Nanobody variants against SulA

This site on the cell division inhibitor SulA poses a mixed chemical problem. Its helices and loops place nonpolar side chains beside charged groups and exposed backbone, so a binder has to cover greasy surface while replacing the hydrogen bonds that polar atoms make with water. Nothing here comes from an experiment: all structures and effects on binding are a model's predictions.

The target sequence is: MRYNYPHASHELADNTLPHHDDSNLSNDDFASLMPRIQSLALRTKQWVTVIGGNRDAIQQLVNAGVSRARIRWVAGRDADQREWATEQALLAATSSVVLSFLGDFSSPRVAQRLKMASKVSATHSFIFHEQPSQSPLH

The starting nanobody is: EVQLVESGGRLVRTGGSLRLSCAASGSTSSIRNQGWFRQAPGKEREVVALINAGSGITWHADFVKGRFTISRDNAKNTVYLQMNSLKPEDTAVYYCAASVPNGPERYWGQGTQVTVSS

This is the structural model for those sequences.
């Protein structure tokens, strides 16, 4: 039942993943990037890993067609723990995409470390400097 | 399926050098990245170095500080770890690992023992 998500790309794969400028994103960026997040999430059968965030963010992924069974959610106590978890998730190379809601702006050093982890693992990440807004009615 | 076989682990003196090899077989064209992890007695397994199978981009843990260098021979599907300036704290079982996009799990070799004596 839960494994009826779409097959990873039907030989239309573009193995070039953009890794630039996806750090220090805002909540507005999350909504506008959802089509791209969805595309990356459905390209493979690996985890969609979410670090930080809230139930609303998880629900938006589900609404976009990502099976809940594929979503691995790591809360993290604070921004430092979430940064560490993000790097570990990228280095593991077991995720189709990593979404990280740090709750603080990434320093240039942290952004570079996460960028390198993304490149070596060929795993794209979207790094948000804030937690997602909880349900403003819009 | 991917199978990984490590070799090259042995006893060496502090300051010595050693080269580990990891040969991959099976469905190797799907490998996304390969690398080396290590586990010392009583410690958790930790990543040492990784290499992207397509781009060749490498990543090394801070604790190896340029002493270790990962490389890959694409023709042989073999990944190497050149280990220089070895210290007793490098003593561990070294595991080769590979990831593929068709599942969330990593493939592991059986490990090779590296022991650095004072």
């Amino acid at each position: 039942m839960r494994y009826n998500y779409p097959h990873a790309s039907h030989e239309l794969a573009d193995n070039t993943l953009p890794h630039h400028d996806d750090s220090n994103l805002s909540n507005d960026d999350f909504a506008s990037l959802m089509p791209r997040i969805q595309s990356l999430a459905l390209r493979t059968k690996q985890w969609v890993t979410v670090i930080g965030g809230n139930r609303d963010a998880i629900q938006q992924l589900v609404n976009a067609g990502v099976s809940r069974a594929r979503i691995r959610w790591v809360a993290g106590r604070d921004a430092d723990q979430r940064e560490w978890a993000t790097e570990q998730a990228l280095l593991a190379a077991t995720s189709s995409v990593v979404l990280s809601f740090l709750g603080d702006f990434s320093s240039p050093r942290v952004a570079q470390r996460l960028k390198m982890a993304s490149k070596v693992s060929a795993t794209h990440s979207f790094i948000f400097h804030e937690q997602p807004s909880q349900s403003p009615l819009h | 399926e991917v199978q990984l076989v490590e070799s090259g682990g042995r006893l060496v003196r502090t300051g010595g050098s050693l080269r580990l090899s990891c040969a991959a077989s099976g469905s190797t064209s799907s490998i996304r990245n390969q690398g080396w992890f290590r586990q010392a007695p009583g410690k958790e397994r930790e990543v040492v170095a990784l290499i992207n199978a397509g781009s060749g981009i490498t990543w090394h843990a801070d604790f190896v500080k340029g002493r270790f260098t990962i490389s890959r021979d694409n023709a042989k599907n073999t990944v190497y770890l050149q280990m220089n300036s070895l210290k007793p704290e490098d003593t561990a079982v070294y595991y080769c690992a590979a990831s593929v996009p068709n599942g969330p799990e990593r493939y592991w070799g059986q490990g090779t023992q590296v022991t650095v004596s004072s």

Numbering is sequential along each chain, with no antibody scheme. Each variant is made from the best design so far and compared with it.

What does G to S at position 103, in the binder's CDR3, do? Predicted affinity is much higher, and the mutation is kept. Glycine only grazes target Q46, whereas serine hydrogen bonds to it through its own backbone. Serine is less flexible and may steady the loop in a suitable shape. The gain comes even though binder N52 loses a hydrogen bond to the backbone of target V120.

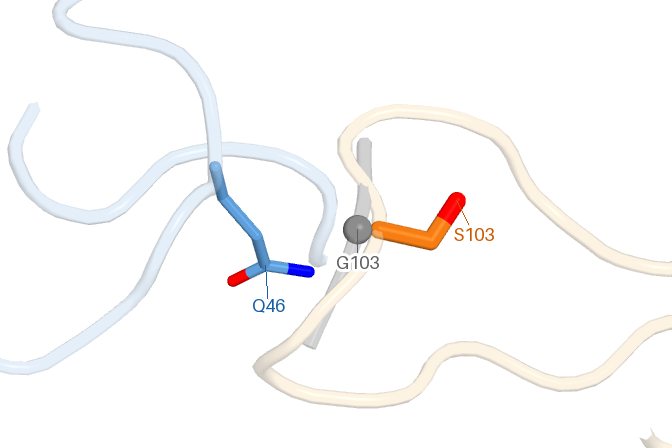
G to S at position 103 near target Q46, with the old side chain gray, the new one orange and target residues blue. In every panel, a dashed line is a polar contact in that particular model; some don't hold up in repeat predictions, and the text doesn't count them.

How does I to R at position 51, in CDR2, fare? Predicted binding is essentially unchanged, and isoleucine stays. Both residues merely brush target V120, which may be why the added charge matters little.

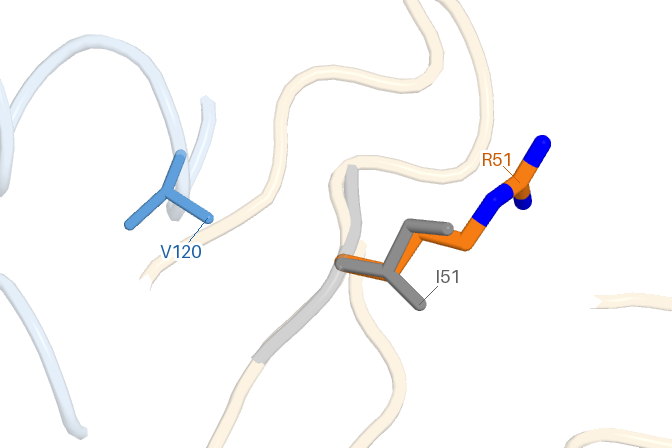
I to R at position 51 near target V120, with the old binder laid onto the new pose.

What follows from E to Y at position 105, in CDR3? Predicted binding is greatly reduced. Glutamate makes only glancing contact with target T94, yet the tyrosine variant cannot be placed reliably. That faint contact does not explain so large a loss.

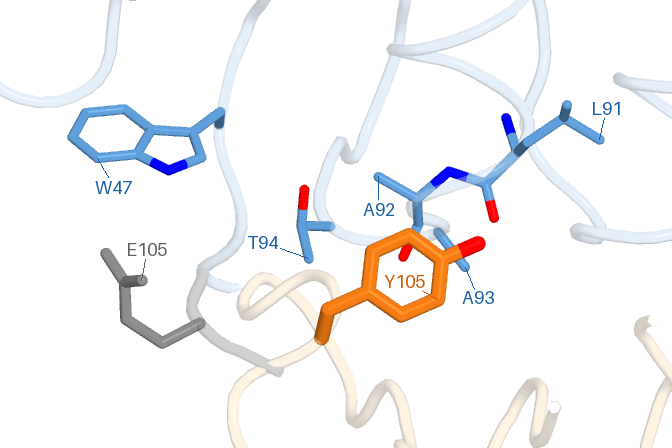
E to Y at position 105, laid onto the earlier pose, with target W47 and L91 to T94.

What happens with N to D at position 52, in CDR2? Predicted affinity is lower. Asparagine hydrogen bonds to the backbone of target K119 and rests against V120, while aspartate scarcely reaches target V120 and A122. Binder R32 also loses its hydrogen bond to the backbone of target S95 and its packing against A122. A likely cause is that aspartate, unlike asparagine, has no side-chain hydrogen to donate to a backbone carbonyl.

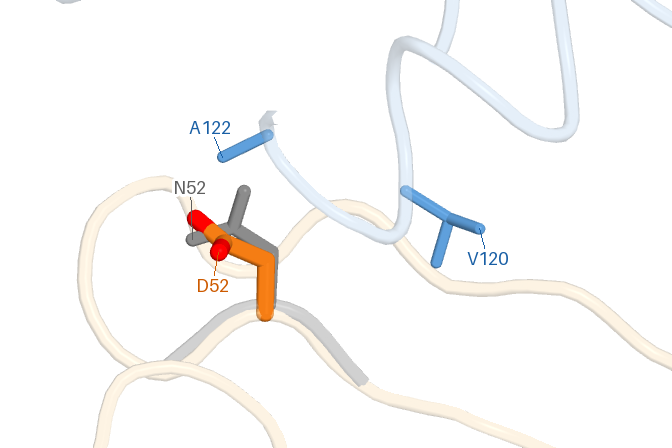
N to D at position 52 near target V120 and A122, with the old binder laid onto the new pose.

How does S to P at position 103 compare? This variant has much lower predicted affinity. Serine's backbone hydrogen bonds to target Q46, but with proline no dependable pose emerges. Proline lacks a backbone amide hydrogen and restricts the chain's angles, and either feature could disrupt that bond.

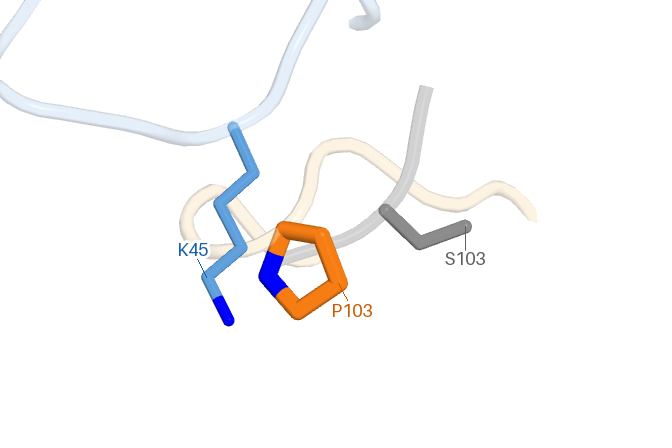
S to P at position 103, laid onto the earlier pose, with target K45.

What is the effect of S to W at position 99, in CDR3? Predicted binding is sharply reduced. Serine sits against target A93 and hydrogen bonds to its backbone, while tryptophan leaves the binder's placement uncertain. Such a close approach probably offers no room for a large ring.

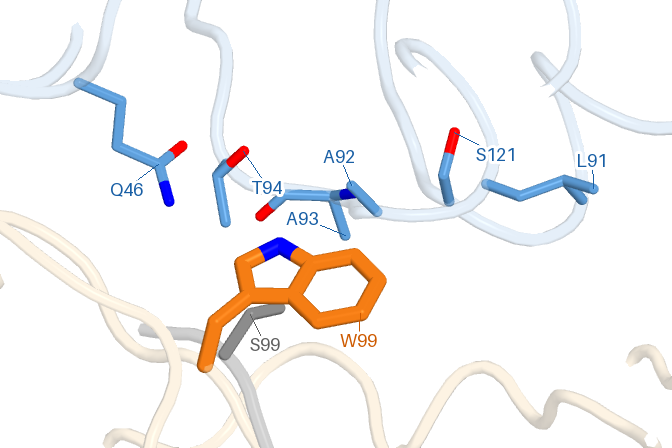
S to W at position 99, laid onto the earlier pose, with target Q46, L91 to T94 and S121.

What about I to W at position 51? Predicted affinity is lower. Isoleucine's light touch on target V120 gives way to no consistent contact, although binder N52 regains its hydrogen bond to that residue's backbone. These contacts leave the decline unexplained.

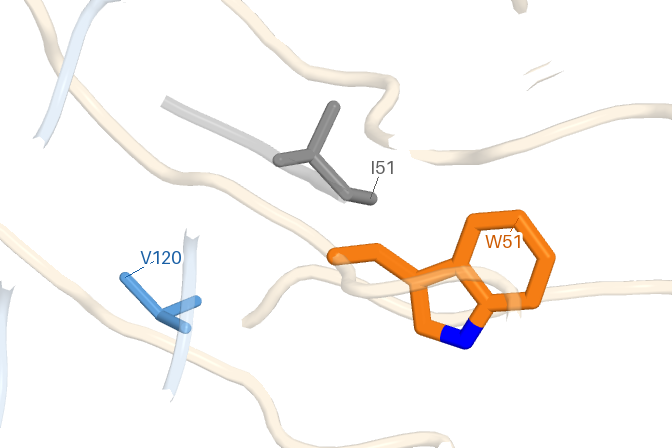
I to W at position 51 near target V120.

How does the design respond to P to V at position 104, in CDR3? Its predicted binding is greatly reduced. Proline lies against target Q46 and W47, and the valine variant has no convincing pose. Valine is also nonpolar, so proline's ring shape or its hold on the backbone is probably what counts.

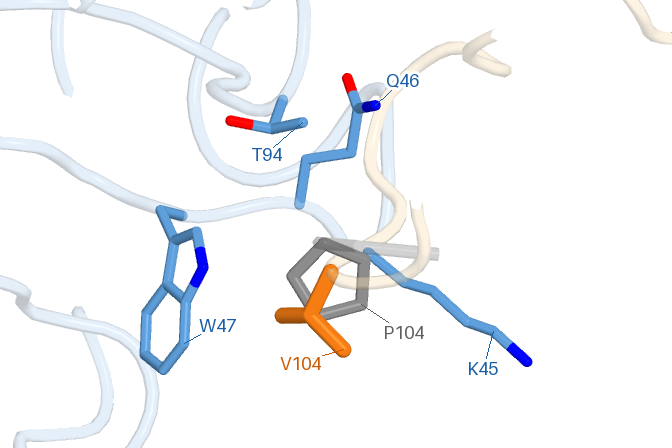
P to V at position 104, laid onto the earlier pose, with target K45, Q46, W47 and T94.

What does N to Y at position 33, in CDR1, bring? The result is much lower predicted affinity. Asparagine packs against target A93 and hydrogen bonds to the backbone of V120. With tyrosine the complex is not modelled with confidence, perhaps because the ring is too large for this space.

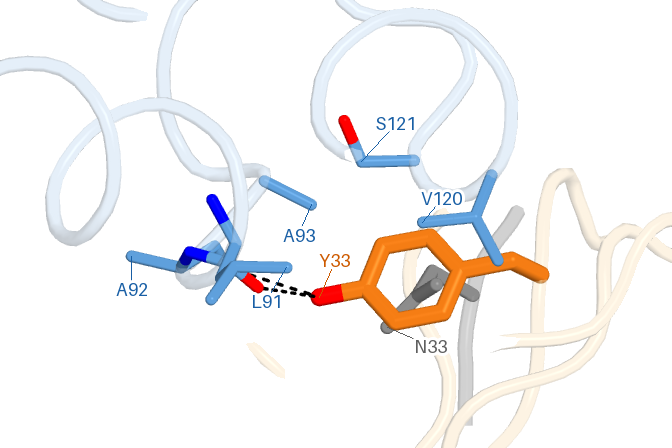
N to Y at position 33 with target L91, A92, A93, V120 and S121.

Where does P to L at position 104 rank? Its predicted affinity is far below that of the best design so far. Proline's fit against target Q46 and W47 gives way to an uncertain pose. As with valine, a greasy side chain alone seems unable to stand in for the rigid ring.

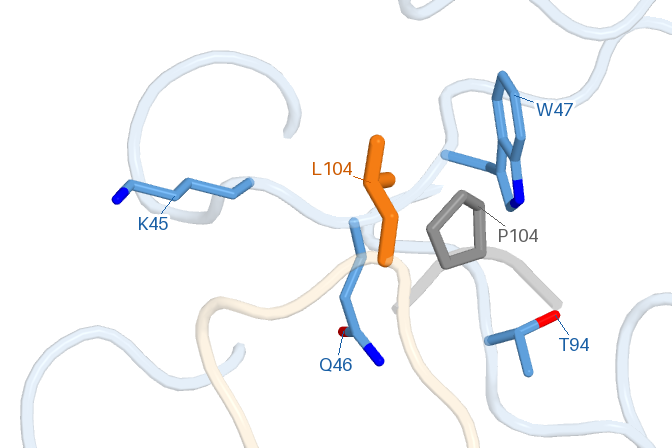
P to L at position 104 with target K45, Q46, W47 and T94.

What comes of R to K at position 106, in CDR3? Predicted binding is improved, and lysine is carried forward. Both residues hydrogen bond to the backbone of target A92, but arginine packs against A92 and lysine against target T94. The slimmer side chain may fit this stretch better while preserving the charge and the bond.

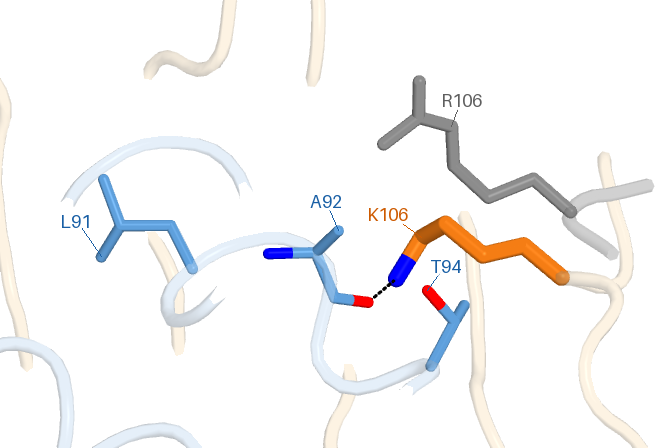
R to K at position 106 with target L91, A92 and T94.

How does S to F at position 99 turn out? Predicted affinity is much lower. Serine both contacts target A93 and bonds to its backbone, whereas the phenylalanine variant finds no reliable placement. Like tryptophan, it adds bulk and removes the hydroxyl, so these variants cannot separate the two possible causes.

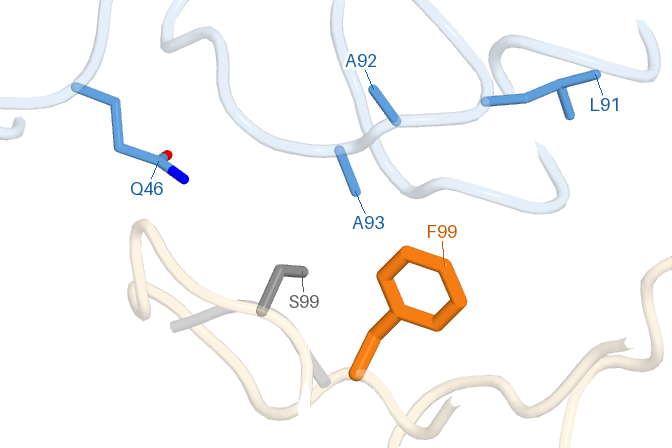
S to F at position 99 with target Q46, L91, A92 and A93.

What does N to V at position 33 do? It gives higher predicted affinity, and valine joins the best design so far. Asparagine's hydrogen bond to the backbone of target V120 is lost, but valine keeps the packing against target A93 and adds S121. Meanwhile binder N52 moves its hydrogen bond from the backbone of target K119 to that of V120 and stops packing against V120. A compact nonpolar fit at position 33 appears to outweigh the lost bond, though the rearrangement may contribute.

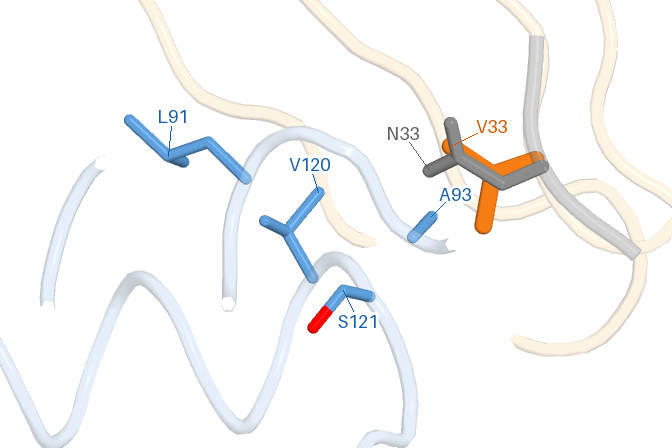
N to V at position 33 with target L91, A93, V120 and S121.

How does G to R at position 54, in CDR2, compare? Predicted binding is about the same, so glycine remains. The pose shifts, but neither residue holds a consistent contact with the target, suggesting that this position lies outside the interface.

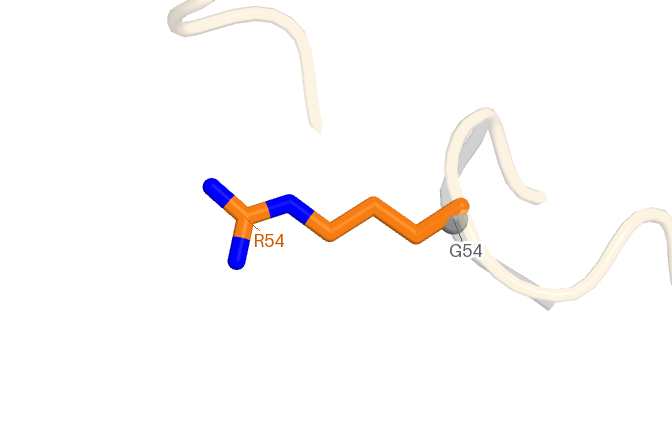
G to R at position 54, with the old binder laid onto the new pose and no target residue near enough to draw.

What happens with V to Y at position 33? Predicted binding is strongly reduced. Valine nestles against target A93 and S121, while tyrosine again leaves the pose in doubt. Since it does much worse than both polar asparagine and nonpolar valine, size is the likely obstacle.

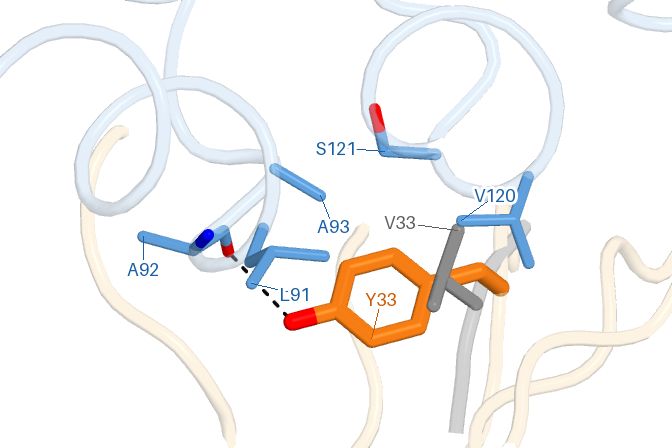
V to Y at position 33 with target L91, A92, A93, V120 and S121.

The best design overall combines G to S at position 103, R to K at position 106 and N to V at position 33. Its predicted affinity is much higher than that of the start, and its interface is modelled with confidence.

Its sequence is: EVQLVESGGRLVRTGGSLRLSCAASGSTSSIRVQGWFRQAPGKEREVVALINAGSGITWHADFVKGRFTISRDNAKNTVYLQMNSLKPEDTAVYYCAASVPNSPEKYWGQGTQVTVSS

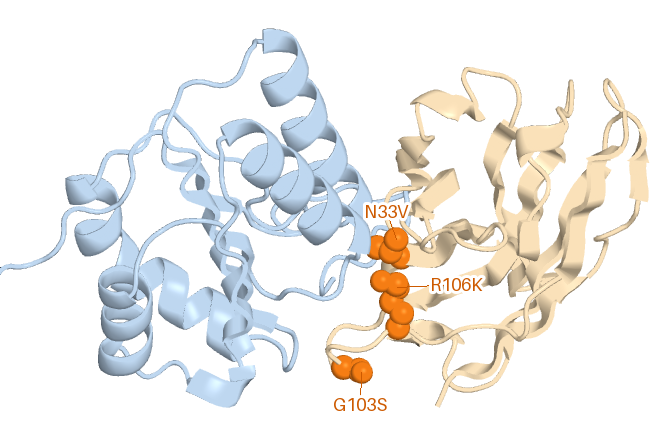
The final complex, with the target pale blue, the binder pale orange and side chains that differ from the start as orange spheres.

The predictions favor a binder whose CDR3 follows the target closely. Binder V100, P101, S103 and P104 meet target T44 to W47 through packing and backbone hydrogen bonds, with serine preferred at 103 and proline at 104. Along target A92 to T94, the preferred binder residues are a small, hydrogen-bonding serine at 99, lysine at 106 and a compact valine at 33, which also reaches target S121. Binder position 52 appears to need a donor such as asparagine for the target's backbone. Binder L50, I57 and W59 cover the nonpolar patch at target L91 and V120, and binder D62 forms a salt bridge with target R113, though no variant tests these four.

The predictions disfavor aromatic rings at binder positions 33 and 99, tryptophan at 51, aspartate at 52, proline at 103, valine or leucine at 104 and tyrosine at 105. Arginine at 51 or 54 offers no predicted gain.